The nanobody covers a surface of the target, a YkuS family protein from Bacillota, made of a long loop, the strand that follows it and parts of two helices. Hydrophobic side chains lie here alongside exposed backbone groups. Every structure and every effect on binding described below is an in silico prediction, not a measurement.

The target sequence: MNKRVIIEDSLRNHIKFLKQSGYHIHEVDSLKNTDQLDSFDYDAIVVANSDNIPMDATSFRPGAPIVEASDKTPEEVFNILRGRY

The starting nanobody: QVQLVESGGGLVQAGGSLRLSCAASGRTDSIALVGWFRQAPGKEREIVGAILWKGGSTYYADSVRGRVTISRDYAQNTVYLQMNSLKPEDTAVYYCAAQRKGIVFNFGPDAPYVYWGQGTQVTVSS

Numbering runs sequentially along each chain and follows no antibody scheme. At the start, the binder's CDR2 lies along target residues I53 to P62, helped by framework residues Y60 and R65. Its CDR3 reaches the strand at target I66 and extends to target I80 and Y85. Each mutant is made from, and compared with, the best design so far, the incumbent.

The first mutant, L52W in CDR2, is far less likely to bind, by the model. The leucine only grazes target S50 and I53, and with tryptophan the complex has no reliable pose. A light contact need not mean spare room, and the indole may simply be too large.

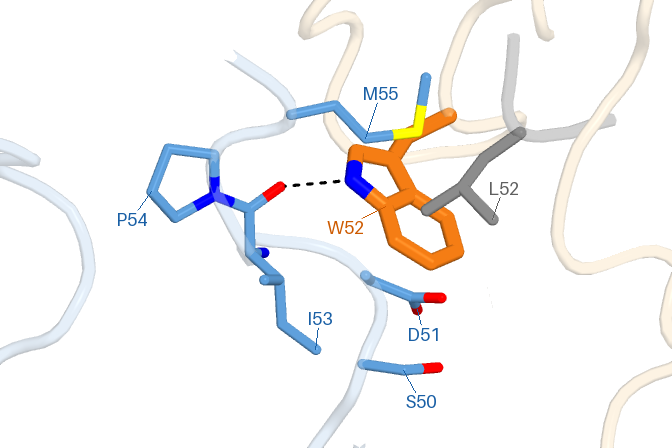
L52W near target S50, I53 and M55, with the old side chain gray, the new one orange and target residues blue, as in all the close-ups. Here and below, any dashes link polar atoms that lie close in one sampled model; the description keeps to bonds found in a majority of the models.

F107L, in CDR3, is greatly inferior by the score. The phenylalanine rests against target A57, F60 and I66, bridging the loop and the strand. Leucine is still hydrophobic, yet yields no trustworthy complex, which suggests that the broad, flat ring matters.

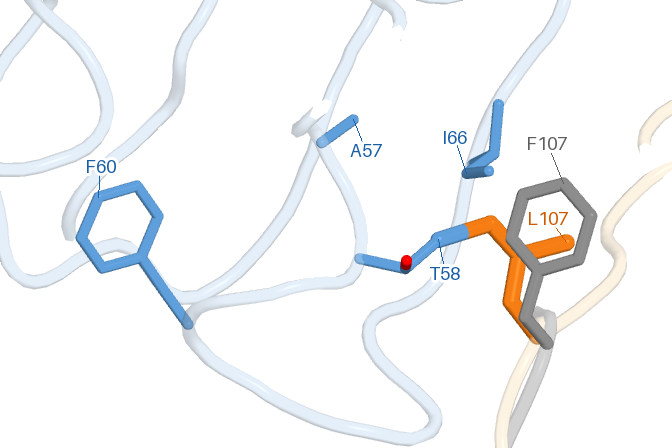
F107L with target A57, T58, F60 and I66.

Next door, N106T is less likely to bind, by the model. The asparagine lies against target G63, and the threonine mutant cannot be placed with confidence. Branching close to the backbone might be awkward here, but that small contact does not explain the result.

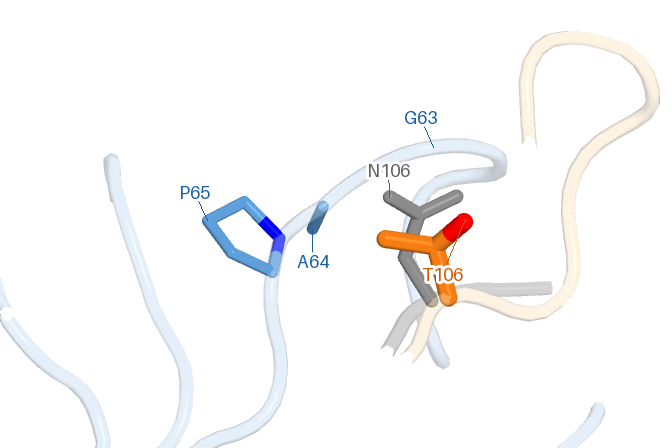
N106T beside target G63, A64 and P65.

Back in CDR2, S57N proves far inferior by the score. The serine hydrogen-bonds to the backbone of target I53 and P54 and sits against target M55. Asparagine gives no dependable pose. Its amide can also form hydrogen bonds, but perhaps not with the geometry of the short hydroxyl.

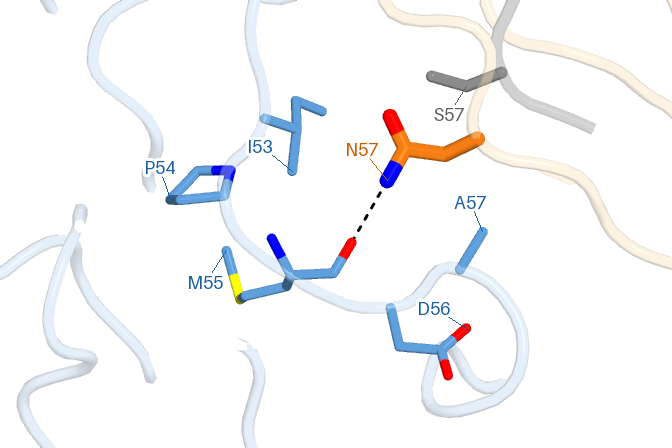
S57N against the target loop from I53 to A57.

The model rates T58N, also in CDR2, less likely to bind. The binder's threonine pairs its backbone with those of target M55 and A57 and makes a further hydrogen bond to the M55 backbone. With asparagine the docking is uncertain. Threonine's beta branch favors an extended chain, so losing it may loosen that pairing.

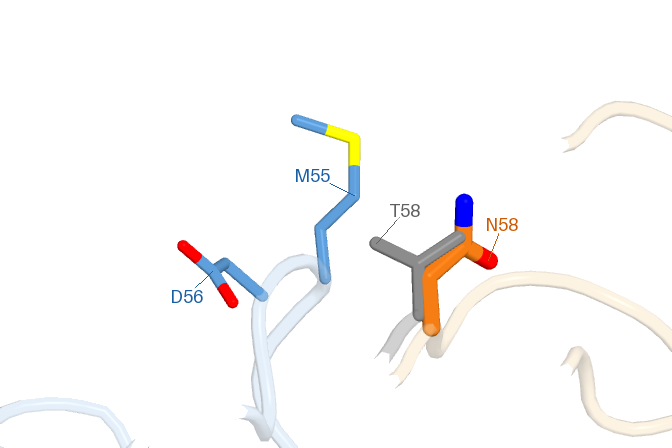
T58N next to target M55 and D56.

Two CDR3 mutations, I103Y and G108D, together leave the nanobody much less likely to bind, by the model. The isoleucine leans on target I80 and Y85, while the glycine just brushes target P62 and G63. No convincing complex emerges. A bulky ring could crowd the first site, or a charged side chain the second, and the two effects cannot be separated.

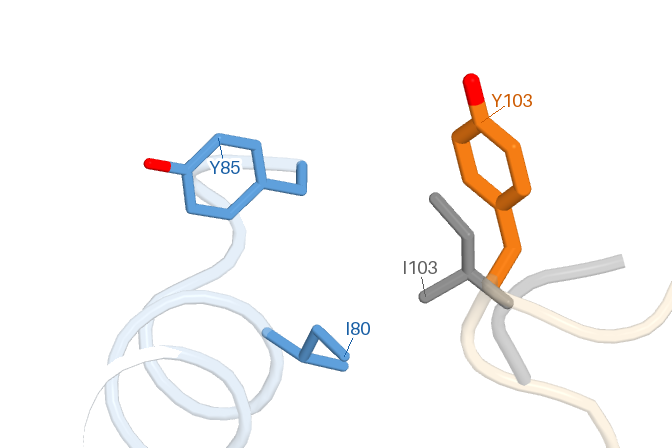
I103Y with target I80 and Y85.

L52F in CDR2 with F107Y in CDR3 is inferior by the score, and by a wide margin. The light touch of binder L52 on target S50 and I53, and the seat of binder F107 on target A57, F60 and I66, give way to an unsettled pose. One mutation adds bulk and the other brings a hydroxyl to a hydrophobic patch, so either could be responsible.

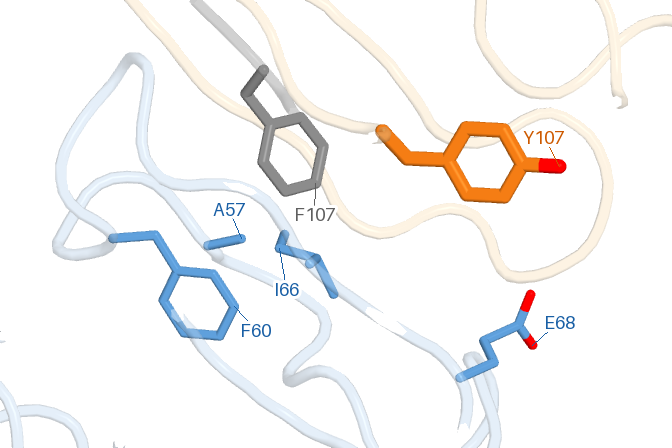
F107Y laid onto the earlier design's pose, with target A57, F60, I66 and E68.

V104S, in CDR3, is more likely to bind, by the model, and becomes the incumbent. The valine skims target P65, I66, V67, I80 and Y85, and the serine skims all but Y85. These contacts do not account for the gain. Possibly a smaller, polar residue is more comfortable where the valine was never well packed.

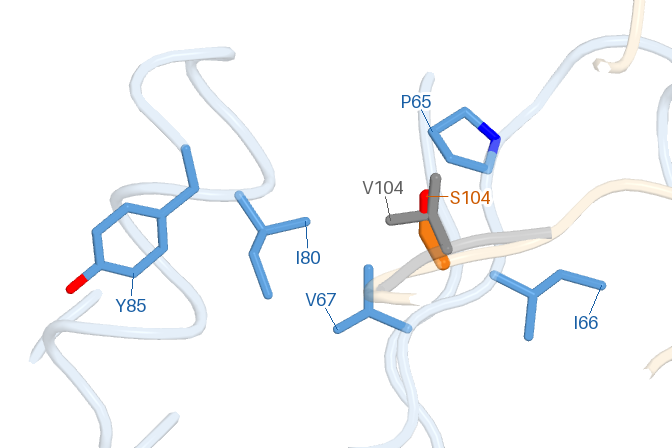
V104S among target P65, I66, V67, I80 and Y85.

On this background, F107Q is far inferior by the score. The binder's ring on target A57, F60 and I66 is exchanged for a flexible polar amide, and no reliable pose remains. Taken with the leucine result, this suggests that the patch needs both the shape and the nonpolar face of phenylalanine.

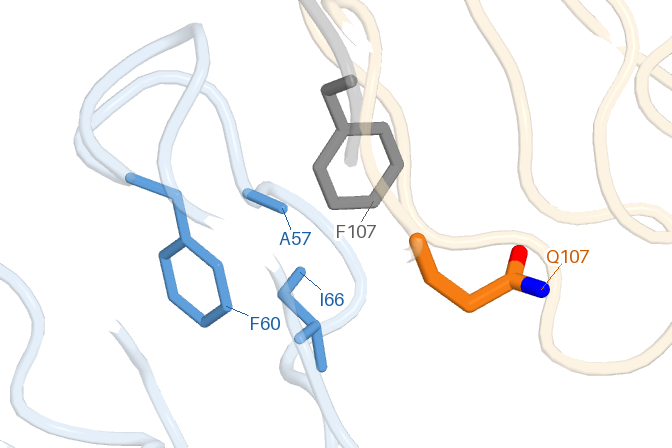
F107Q overlaid on the earlier design's pose, with target A57, F60 and I66.

The CDR2 pair T58L and Y59D is much less likely to bind, by the model. The leucine only grazes target M55 and A57, without the threonine's hydrogen bonds. Where the tyrosine lay against target T58 and P62, the aspartate hardly reaches T58. The hydrogen bonds from binder S57 to target I53 and from binder Y60 to target T58 also go, although binder F105 gains contact with target S50. CDR2 appears to be peeling away from the target loop.

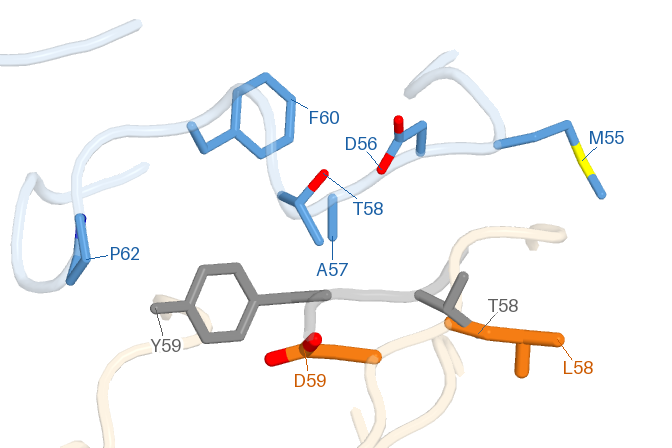
T58L and Y59D with target M55, D56, A57, T58, F60 and P62.

Y59D alone is also greatly inferior by the score. The tyrosine's packing on target T58 and P62 is replaced by no credible arrangement at all. Aspartate may be too short to cover that surface, and its charge is probably unwelcome beside backbone carbonyls. This mutation is enough for a large loss, so the preceding pair says little about leucine.

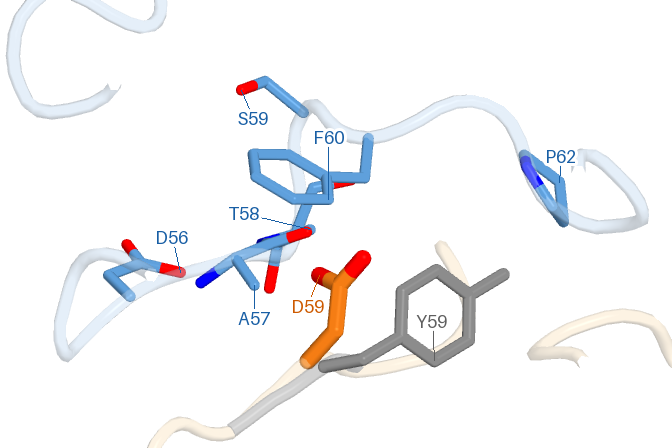
Y59D placed on the earlier design's pose, with target D56 to F60 and P62.

In CDR3, I103P is superior by the score and is carried forward with V104S. The isoleucine touches target I80 and Y85, whereas the proline in this mutant rests on I80 alone. Added contact is therefore not the explanation. Proline restricts the backbone and may hold the loop in a useful shape while keeping a nonpolar face toward the target.

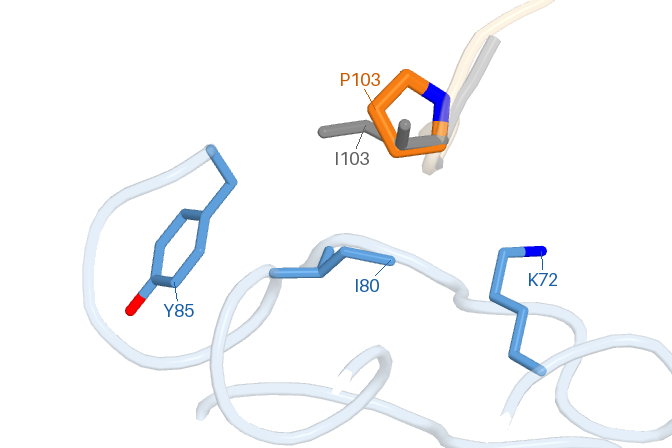
I103P near target K72, I80 and Y85.

T58I is about as likely to bind as the incumbent, by the model, and is not kept. Isoleucine preserves the backbone pairing with target M55 and A57 but loses the extra hydrogen bond to M55. Meanwhile, binder S57 gains packing on target I53, and binder F107 gains a backbone hydrogen bond with target P62. The hydroxyl seems dispensable. Since isoleucine is beta-branched and asparagine is not, the branch may be what counts.

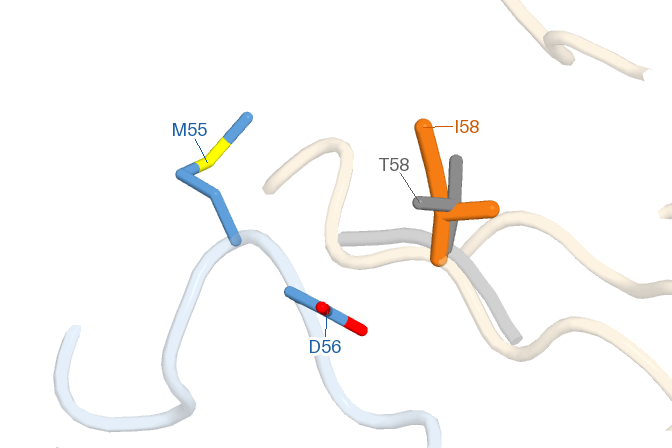
T58I beside target M55 and D56.

G55T in CDR2 and N106K in CDR3 together are more likely to bind, by the model, and both join the incumbent. The glycine scarcely meets target M55, while the threonine settles against target S50. The lysine keeps the asparagine's contact with target G63 and adds target P65, plausibly through its long, unbranched hydrocarbon stem. Each mutation adds packing, but neither is tested alone, so the credit belongs to the pair.

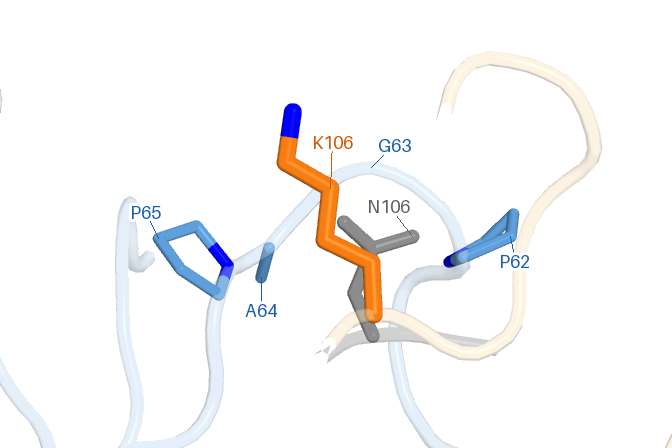
N106K with target P62, G63, A64 and P65.

By the score, Y59Q in CDR2 is level with the incumbent, which stays. Like tyrosine, the glutamine lies on target T58 and P62. It also packs against target A57 and hydrogen-bonds to the backbone of target A57 and F60, but binder F107 loses its contact with target F60. The gains and the loss may cancel. A ring is evidently optional here, and the contrast with aspartate points to length, neutrality or both.

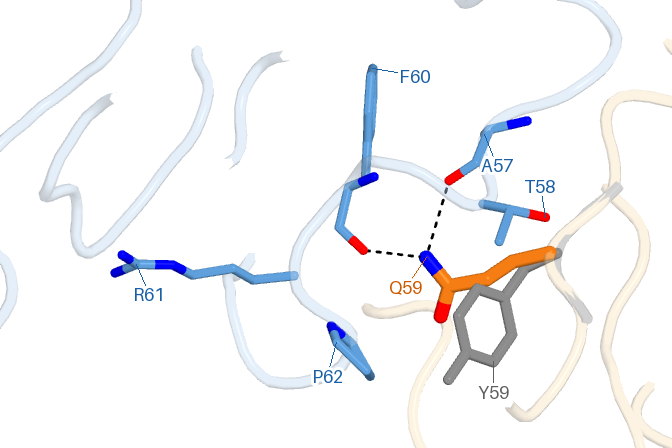
Y59Q with target A57, T58, F60, R61 and P62.

Combining S57L in CDR2 with F107N in CDR3 gives a mutant far less likely to bind, by the model. Leucine has no side-chain group to replace the serine's hydrogen bonds to target I53 and P54, and asparagine offers little to the hydrophobic patch of target A57, F60 and I66. The model finds no pose it can trust. Both positions have already proved sensitive, and the loss cannot be assigned to either.

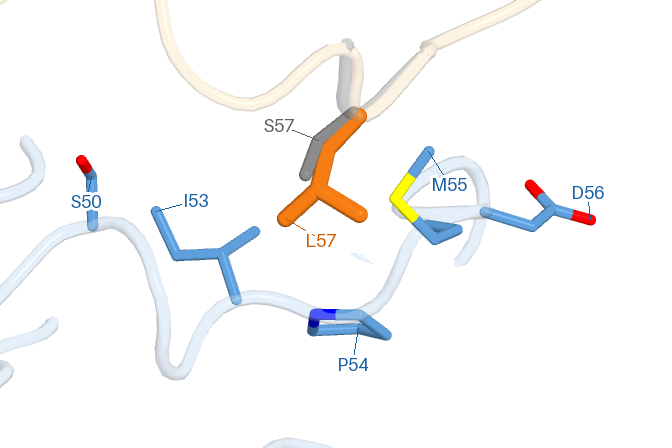
S57L set onto the earlier design's pose, with target S50 and I53 to D56.

The CDR2 mutations T55S and S57R are jointly inferior by the score. Serine at binder position 55 keeps the threonine's contact with target S50. The arginine hydrogen-bonds to the backbone of target D51 and I53, in place of I53 and P54, and spreads across target D51, I53, P54 and M55. However, it comes close to the like charge of target K32, and binder K106 and F107 lose their contacts with target G63 and F60, respectively. Repulsion and a disturbed CDR3 may outweigh the added packing, though the arginine's effect is not isolated.

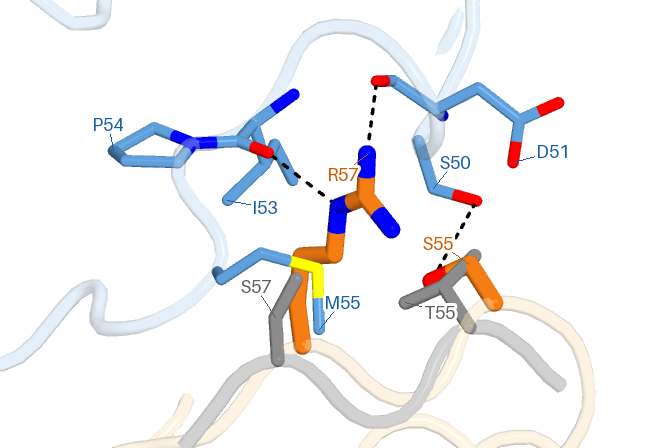
S57R and T55S with target S50, D51, I53, P54 and M55.

The best design overall carries G55T, I103P, V104S and N106K. By the model it is far more likely to bind than the starting nanobody, and its interface is predicted with confidence. In this complex binder P103 touches both target I80 and Y85, binder L52 packs against target I53, and binder G108 makes a backbone hydrogen bond with target P62.

The final sequence: QVQLVESGGGLVQAGGSLRLSCAASGRTDSIALVGWFRQAPGKEREIVGAILWKTGSTYYADSVRGRVTISRDYAQNTVYLQMNSLKPEDTAVYYCAAQRKGPSFKFGPDAPYVYWGQGTQVTVSS

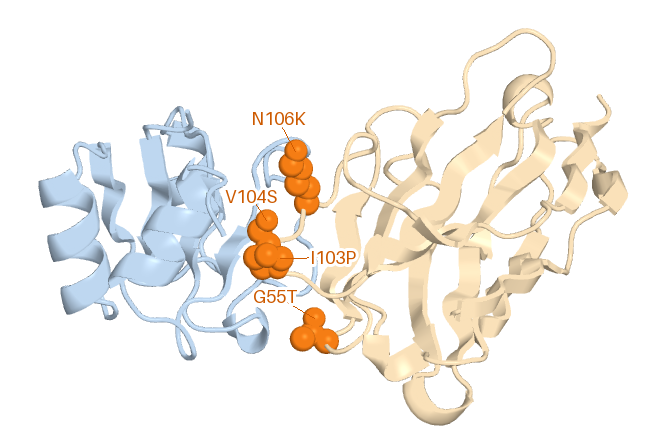
The whole final complex, with the target pale blue, the binder pale orange and the side chains that differ from the start as orange spheres.

For this target, the predictions favor a binder that pairs with exposed backbone and covers the hydrophobic patch beside it. In CDR2, that means serine at 57 for the backbone of target I53 and P54, a beta-branched threonine or isoleucine at 58 alongside target M55 and A57, and a long, neutral tyrosine or glutamine at 59 over target T58 and P62. In CDR3, it means phenylalanine at 107 on target A57, F60 and I66. Binder F105, which packs on target I53 and I66 and pairs with the I66 backbone, also looks central, though it is never varied.

Around that core, the predictions favor proline at binder position 103, serine at 104, and threonine at 55 together with lysine at 106. They argue against tryptophan at 52, asparagine at 57 or 58, aspartate at 59, threonine at 106 and giving up the phenylalanine at 107. More tentatively, since the evidence comes from double mutants, they favor keeping glycine at binder position 108 and keeping positive charge away from target K32.